# A minibinder against replication factor A protein 3

The binder covered a largely helical surface near the C-terminus of replication factor A protein 3 from Bdelloidea, together with neighbouring loops. It was a 66-residue minibinder that presented mainly its third and fourth helices to this surface.

Target sequence: MTHHYRINGSMIQQFSGKPVSIIGTVSKVHPSGNVLDLETSDQQHIVVRSSDHIVDVSPGNIIEVLGEVDNRNQIACDTIVTFESEQTANFDMDMYNQAVMLFQHYPQDYLVNL

Starting binder: DIREEFAEIFEEFQSNGDPEKALEKLGELLKHSPMSPFFEELKARAKDEEDLRNVLKIFYILFQSF

Predicted structure:
């Protein structure tokens, strides 16, 4: 099982080449269907690229992107996770960003070992 | 199993809508865990009931990744 580092937009450069998890709001789905623009939890704008056509994702959706940071500071996407409307209703992205920043001080696999 | 117990806490919260009770149960679940200080600090940043609901949603997302 590959562990993805849970990061925000400001952390992307320091995680170059590493598997990451980024949650954000879709701002644009490009016409090709395999690229999207994502606004991260700290309001950075990043590009997400997939080798596959991205389906069931629209501007305004909150999604989780699992992938690797490339040498252009873009995300080479492996998986997009969508959430049920109840999970994202009134979701506070700023509070999520605070959690991401705090979580960097804790081993992210602790819960697996409990 | 911590993940199973948390899933039960979250399901109960969804049915009755009481975030304080759910967070109290989550705090007990984590009290001997190295994640307890992270949980308490995040919870302490909540200013109202809506923030408390978001703490629960954040933990639900975090547990889905583990």
């Amino acid at each position: 099982m590959t562990h993805h580092y849970r990061i925000n937009g400001s952390m992307i450069q320091q995680f170059s080449g590493k598997p990451v998890s980024i949650i954000g709001t879709v701002s644009k789905v490009h016409p090709s269907g395999n690229v999207l623009d994502l606004e991260t939890s700290d309001q950075q704008h990043i590009v997400v690229r997939s080798s596959d056509h991205i389906v069931d994702v629209s501007p305004g959706n909150i999604i989780e992107v699992l992938g690797e940071v490339d040498n252009r500071n873009q995300i080479a996407c492996d998986t997009i996770v969508t959430f049920e409307s109840e999970q994202t209703a009134n979701f506070d992205m700023d509070m999520y960003n605070q959690a991401v920043m705090l979580f960097q001080h804790y081993p992210q696999d602790y819960l697996v070992n409990l | 199993d911590i993940r199973e117990e948390f899933a039960e806490i979250f399901e109960e919260f969804q049915s009755n809508g009481d975030p304080e009770k759910a967070l109290e149960k989550l705090g007990e679940l984590l009290k001997h865990s190295p994640m307890s200080p992270f949980f308490e600090e995040l919870k302490a940043r909540a200013k109202d009931e809506e923030d408390l609901r978001n703490v629960l949603k954040i933990f639900y997302i975090l547990f889905q990744s583990f």

All structures and shifts in binding described here were computed, and none was checked by experiment. Each round changed residues of the binder in the incumbent, the best design up to that point. Changes came in groups, so no outcome could be assigned to one alone.

## Round 1: R45F, D51Q

R45F with D51Q left predicted binding about the same. In helix 3, F45 traded the arginine's hydrogen bond to target Q98 for packing against target M95, Q98 and A99. In helix 4, Q51 removed a negative charge near target D92. Gains and losses may have cancelled, and the starting design remained the incumbent.

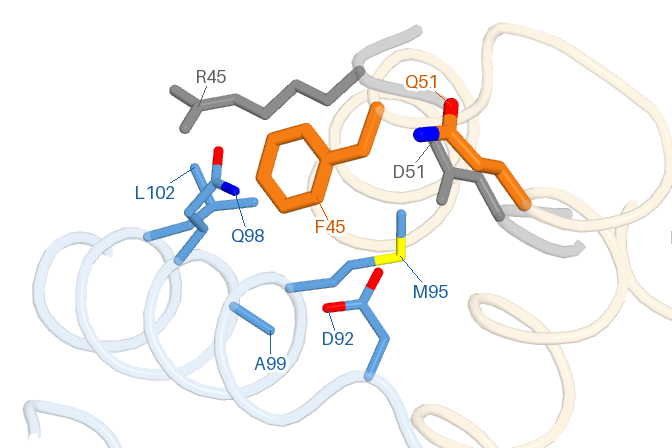
R45F and D51Q beside target D92, M95, Q98 and A99, with old side chains gray, new ones orange and target residues blue. The close-ups each come from a single predicted structure, whose polar contacts are dashed; only those that persist from model to model count as bonds in the text.

## Round 2: K57Q, S65T, F66Q

K57Q, S65T and F66Q were expected to leave affinity essentially unchanged, and were not kept. Position 57 moved its hydrogen bond from the backbone of target A89 to that of Q87, while T65 preserved the bond to target R6. The terminal Q66 gave up phenylalanine's packing on target F103, L111 and V112, hydrogen-bonding to target H3 instead.

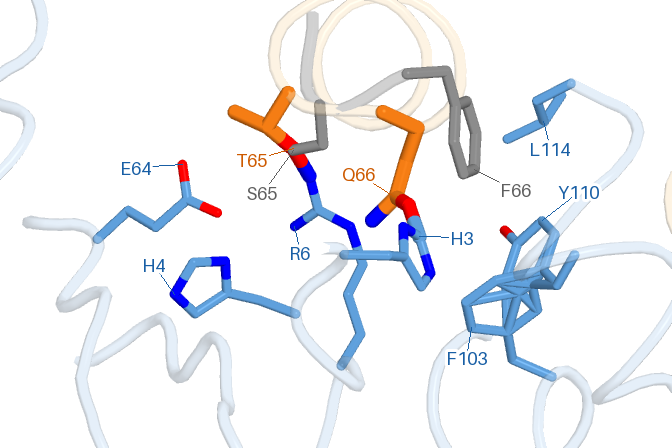
S65T and F66Q with target H3, R6, E64 and F103.

## Round 3: P37I, F38Y

P37I and F38Y made a poorer predicted binder and were dropped. I37 lay against target Y106, as proline had. Y38 still met target L102, F103 and Y106, but both it and binder L42 lost touch with target A99. The added hydroxyl may have suited this nonpolar patch badly.

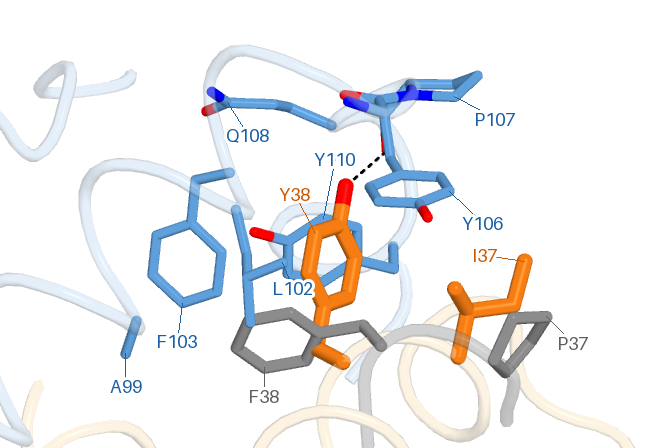
P37I and F38Y with target A99, L102, F103 and Y106.

## Round 4: S33W, I58W, L62Q

S33W, I58W and L62Q were predicted to impair binding severely, and were discarded. No reliable complex emerged. I58 had nestled among target F91, M95 and Y96, where tryptophan was probably too large. L62 had rested against target R6, and loop residue S33 had only grazed target L114.

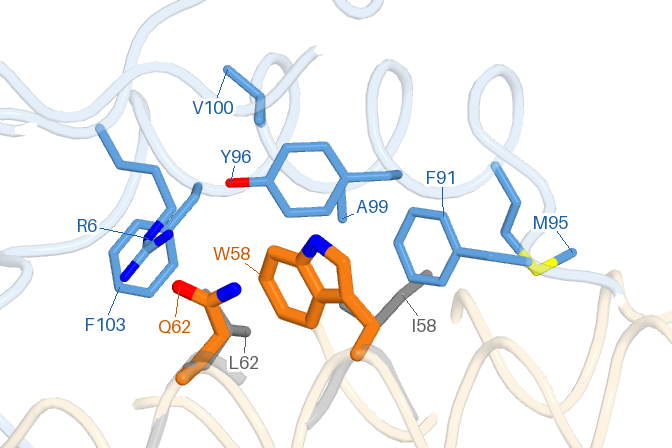
I58W and L62Q laid onto the earlier design's pose, near target R6, F91, M95 and Y96.

## Round 5: N16G, S36G, L62I

N16G, S36G and L62I were predicted to improve binding, and the variant became the incumbent. Positions 16 and 36 had no lasting target contact before or after, and I62 packed against target R6 as leucine had. Binder E41 gained a hydrogen bond to target Y106, while binder Y60 left target Q87. These small shifts offered no clear explanation.

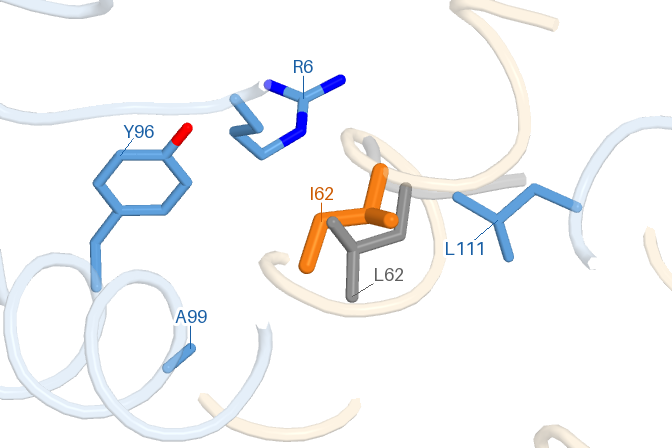
L62I with target R6, Y96, A99 and L111.

## Round 6: E41L, F63Y, F66Y

E41L, F63Y and F66Y were expected to reduce affinity sharply and were rejected. The variant could not be placed on the target with confidence. Leucine could not have kept E41's hydrogen bond to target Y106, and Y63 added a hydroxyl to a ring that had lain against target L111 and L114. F66 had only brushed target H3 and V112 in this incumbent.

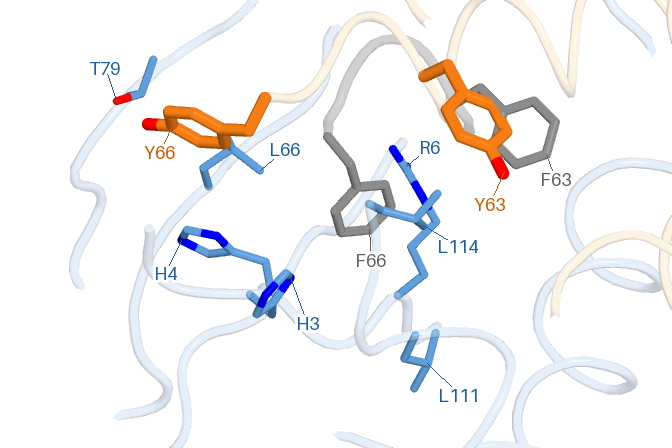
F63Y and F66Y with target H3, L111 and L114.

## Round 7: E11K, R45L, F66Q

E11K, R45L and F66Q gave a better predicted binder, and all were carried forward. L45 replaced the hydrogen bond to target Q98 with packing against target M95, Q98 and L102, plausibly a good match for this mostly nonpolar helix face. Q66 settled against target V112, and position 11 stayed outside the interface. F66Q had also appeared in the neutral round 2, so its own contribution was uncertain.

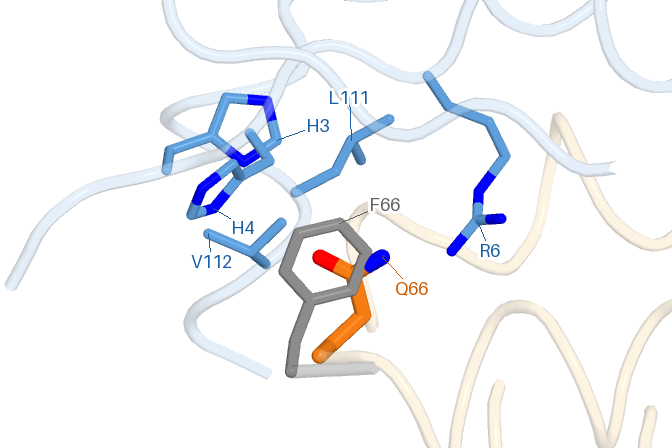
F66Q with target H3, R6, L111 and V112.

## Round 8: Q14V, I58V

Q14V and I58V were expected to enhance affinity and joined the incumbent. In helix 1, V14 packed against target E86, which glutamine had hardly reached, and binder F10 came to rest on target Q87. V58 kept isoleucine's contacts with target F91, M95 and Y96. Nearby, binder N54 moved its hydrogen bond from the backbone of target D92 to the side chain. The smaller valine may have let the binder seat more closely.

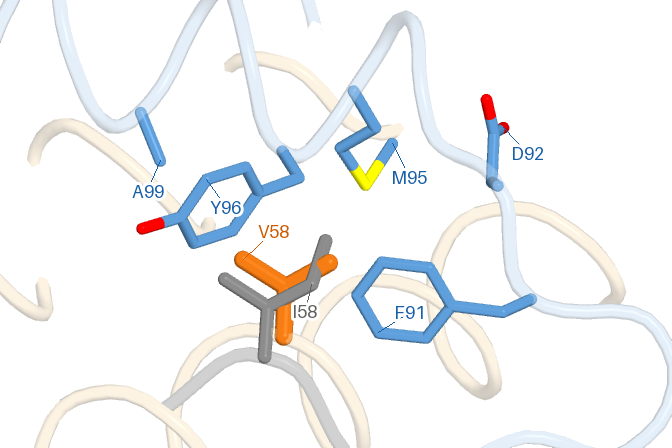
I58V with target F91, D92, M95 and Y96.

## Round 9: V14L, D51E, V58I

V14L, D51E and V58I were predicted to impair binding and were not adopted. L14 scarcely reached target E86, and binder F10 lost target Q87. E51 still packed on target M95, and I58 met the same partners as valine. Larger side chains at 14 and 58 may have undone the previous round's fit.

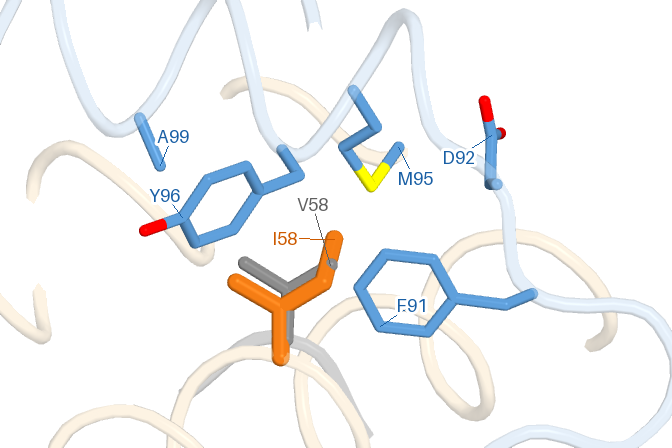
V58I with target F91, M95 and Y96.

## Round 10: F10N, F38R, I62L

F10N, F38R and I62L produced a much poorer predicted binder, so the incumbent stood. N10 retained little contact with target Q87. R38 brought a charge into a hydrophobic patch and lost target L102, a likely cost. It hydrogen-bonded to target Y106, but binder E41 lost its hold on that residue. L62 kept isoleucine's partners, target R6, Y96 and F103.

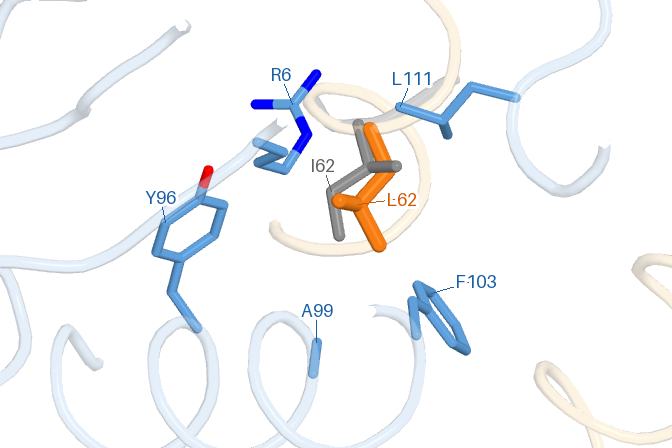
I62L with target R6, Y96 and F103.

## Round 11: F10Y, S33E, F63I

F10Y, S33E and F63I were expected to reduce affinity and were set aside. Y10 and E33 made no stable target contact, although I63 still lay against target L114. Binder positions 10 and 60 both lost target Q87, suggesting a looser grip on that edge of the site.

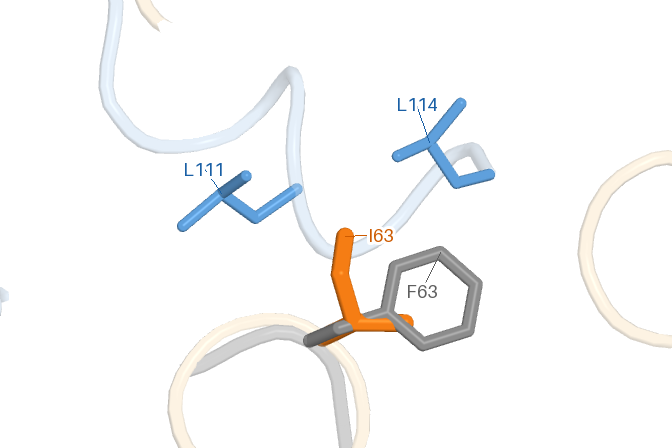
F63I with target L111 and L114.

## Round 12: E41D, K57Q, I61L

With E41D, K57Q and I61L, the design was a poorer predicted binder and was not retained. The shorter D41 hydrogen-bonded to target Y106 but no longer packed against it. L61 kept target F83 and F91. Q57 added a bond to the backbone of target Q87 and packed on target Q87 and F91, but binder F10 lost Q87. The new contacts apparently did not offset the losses.

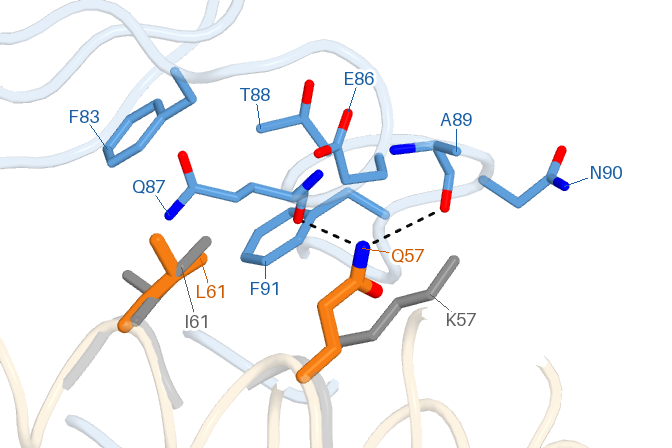
K57Q and I61L with target F83, Q87, A89 and F91.

## Round 13: P34A, F38W, L42F

P34A, F38W and L42F were predicted to impair binding, and the incumbent was kept. A34 still touched target Y110. W38 added packing and a backbone hydrogen bond at target A99, and F42 reached beyond A99 to target M95 and L102. Binder F10 again lost target Q87, so the larger rings may have shifted the binder despite touching more of the target.

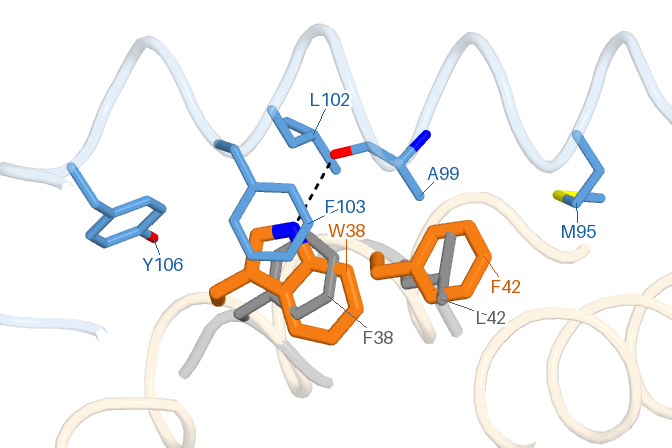
F38W and L42F with target M95, A99, L102, F103 and Y106.

## Round 14: S65K, Q66G

S65K and Q66G were expected to reduce affinity and were dropped. At the end of helix 4, S65 had hydrogen-bonded to target R6 and E64, and Q66 had packed on target V112. Neither replacement held a contact, and packing on target Q87, Y106 and Y110 also thinned. A small hydroxyl probably suited position 65 better than a long positive side chain near an arginine.

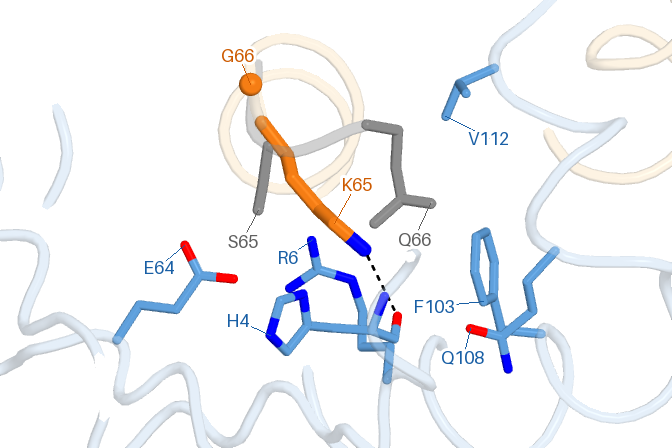
S65K and Q66G with target R6, E64 and V112.

## Round 15: N54H, V58G, Q66I

N54H, V58G and Q66I made a far poorer predicted binder and were discarded. The complex had no dependable arrangement. Glycine removed the side chain that had sat among target F91, M95 and Y96, and could have weakened helix 4. Histidine may have disturbed N54's hydrogen bond to target D92, while I66 replaced the glutamine beside target V112.

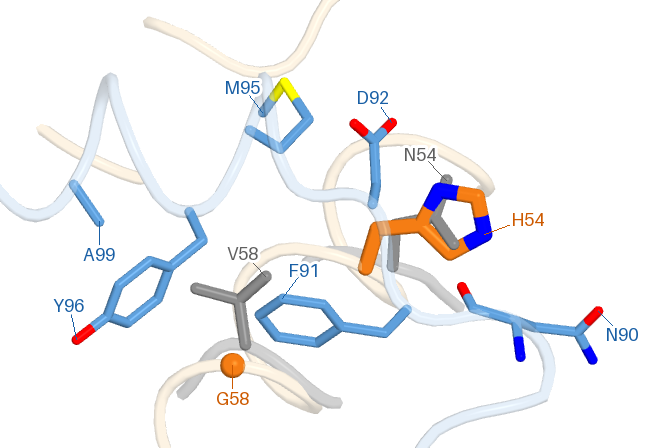
N54H and V58G with target F91, D92, M95 and Y96.

## Round 16: P34M, V58F, I61T

P34M, V58F and I61T were predicted to impair binding greatly and were rejected. The binder's position was left uncertain. Phenylalanine at 58, like tryptophan earlier, was probably too bulky. Threonine offered less nonpolar surface where I61 had met target F83 and F91, and methionine replaced the loop proline against target Y110.

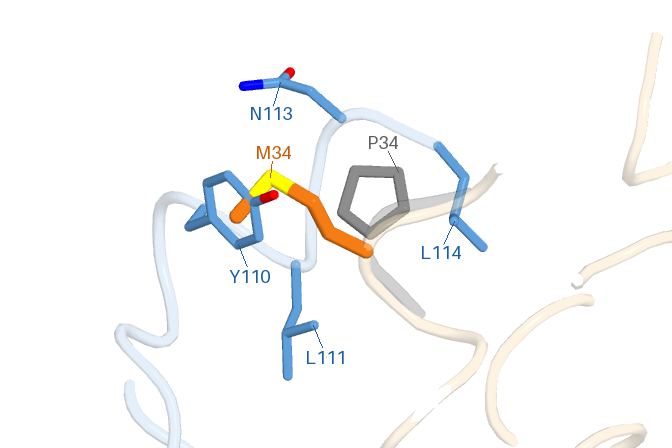
P34M laid onto the earlier design's pose, near target Y110, L111 and L114.

## Round 17: P34V, F38Y, K57R

P34V, F38Y and K57R yielded a poorer predicted binder and went no further. V34 touched target V112 instead of Y110. R57 packed on target N90 but lost the hydrogen bond to the backbone of target A89. Y38 bonded to the backbone of target A99, yet binder E41 and L45 lost packing on target L102 and Q98, respectively. Tyrosine may again have unsettled helix 3.

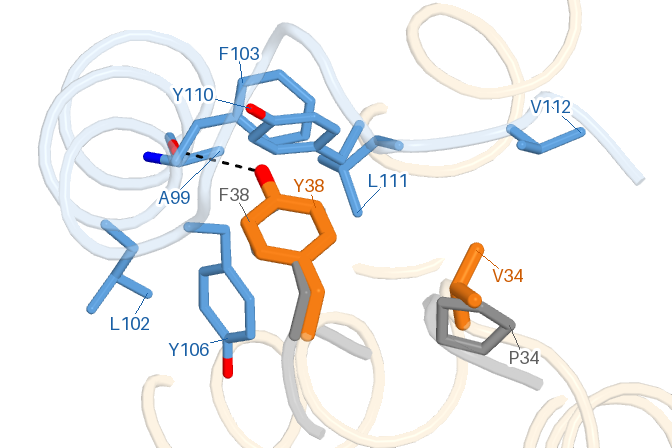
P34V and F38Y with target A99, L102, F103, Y106, Y110 and V112.

## Round 18: F10N, P37F, K57N

F10N, P37F and K57N were expected to reduce affinity substantially and were not kept. F37 packed on target Y106 and bonded to it through the backbone. N57 moved its hydrogen bond from the backbone of target A89 to that of Q87. Binder N10 and Y60 lost target Q87, and binder V58 lost target F91, suggesting that this side of the interface had loosened.

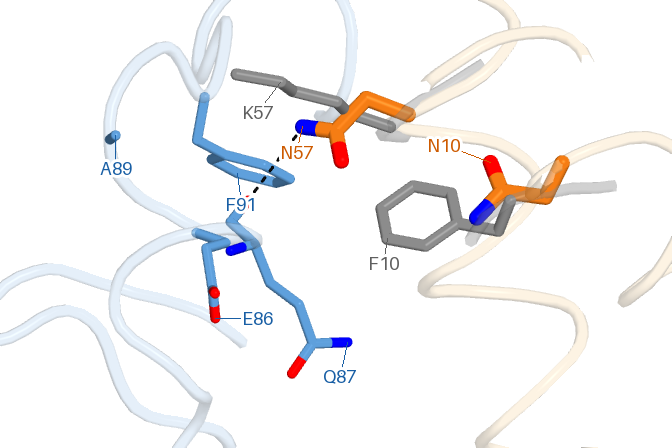
F10N and K57N with target E86, Q87, A89 and F91.

## Round 19: M35F, Q64Y, Q66H

M35F, Q64Y and Q66H were predicted to impair binding and were left out. F35 preserved methionine's contacts with target L111 and L114, while H66 moved from target V112 to target L66. Y64 lost glutamine's hydrogen bond to target Q87, and binder F10 also left that residue, which may have accounted for the decline.

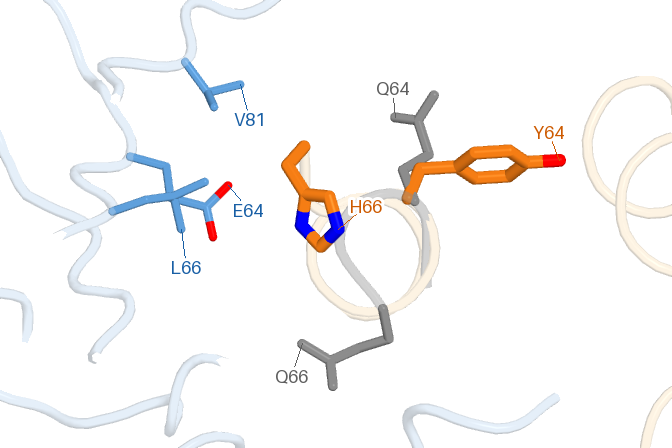
Q64Y and Q66H with target E64, L66 and V81, the old binder laid onto the new pose.

## The resulting design

The round 8 incumbent was the best overall, a far better predicted binder than the starting design, with a confidently modelled interface. It carried E11K, Q14V, N16G, S36G, R45L, I58V, L62I and F66Q.

Final binder: DIREEFAEIFKEFVSGGDPEKALEKLGELLKHSPMGPFFEELKALAKDEEDLRNVLKVFYIIFQSQ

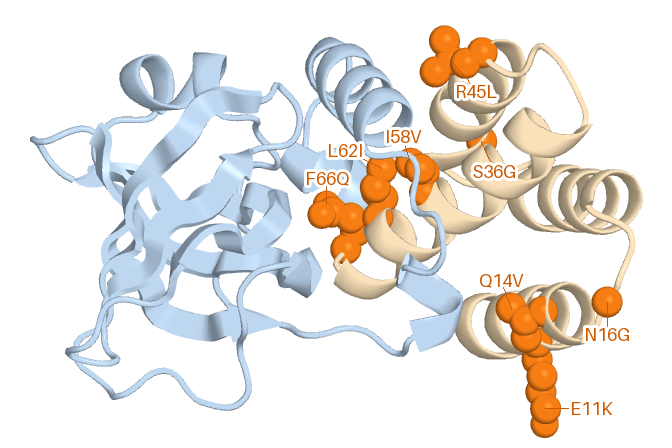
The final complex, with the target pale blue, the binder pale orange and side chains that differ from the start as orange spheres.

## What the predictions favored for this target

The predictions favored closely fitting nonpolar side chains along the target's helical face. Binder position 58 did best with valine against target F91, M95 and Y96, supported by isoleucines at 61 and 62. Helix 3 did best with F38 against target L102, F103 and Y106, with leucines at 42 and 45. Binder P34, M35 and F63 covered target Y110, L111 and L114.

Around that core, the favored hydrogen bonds joined binder E41 to target Y106, N54 to target D92, K57 to the backbone of target A89, Q64 to target Q87, and S65 to target R6 and E64. Binder F10 and V14 held target Q87 and E86, and many poorer predicted binders lost the F10 contact.

With the caveat that changes were made in groups, the predictions argued against aromatic residues or glycine at binder position 58, tyrosine, tryptophan or arginine at 38, asparagine or tyrosine at 10, and lysine at 65. They favored keeping the whole surface engaged over adding bulk at one spot.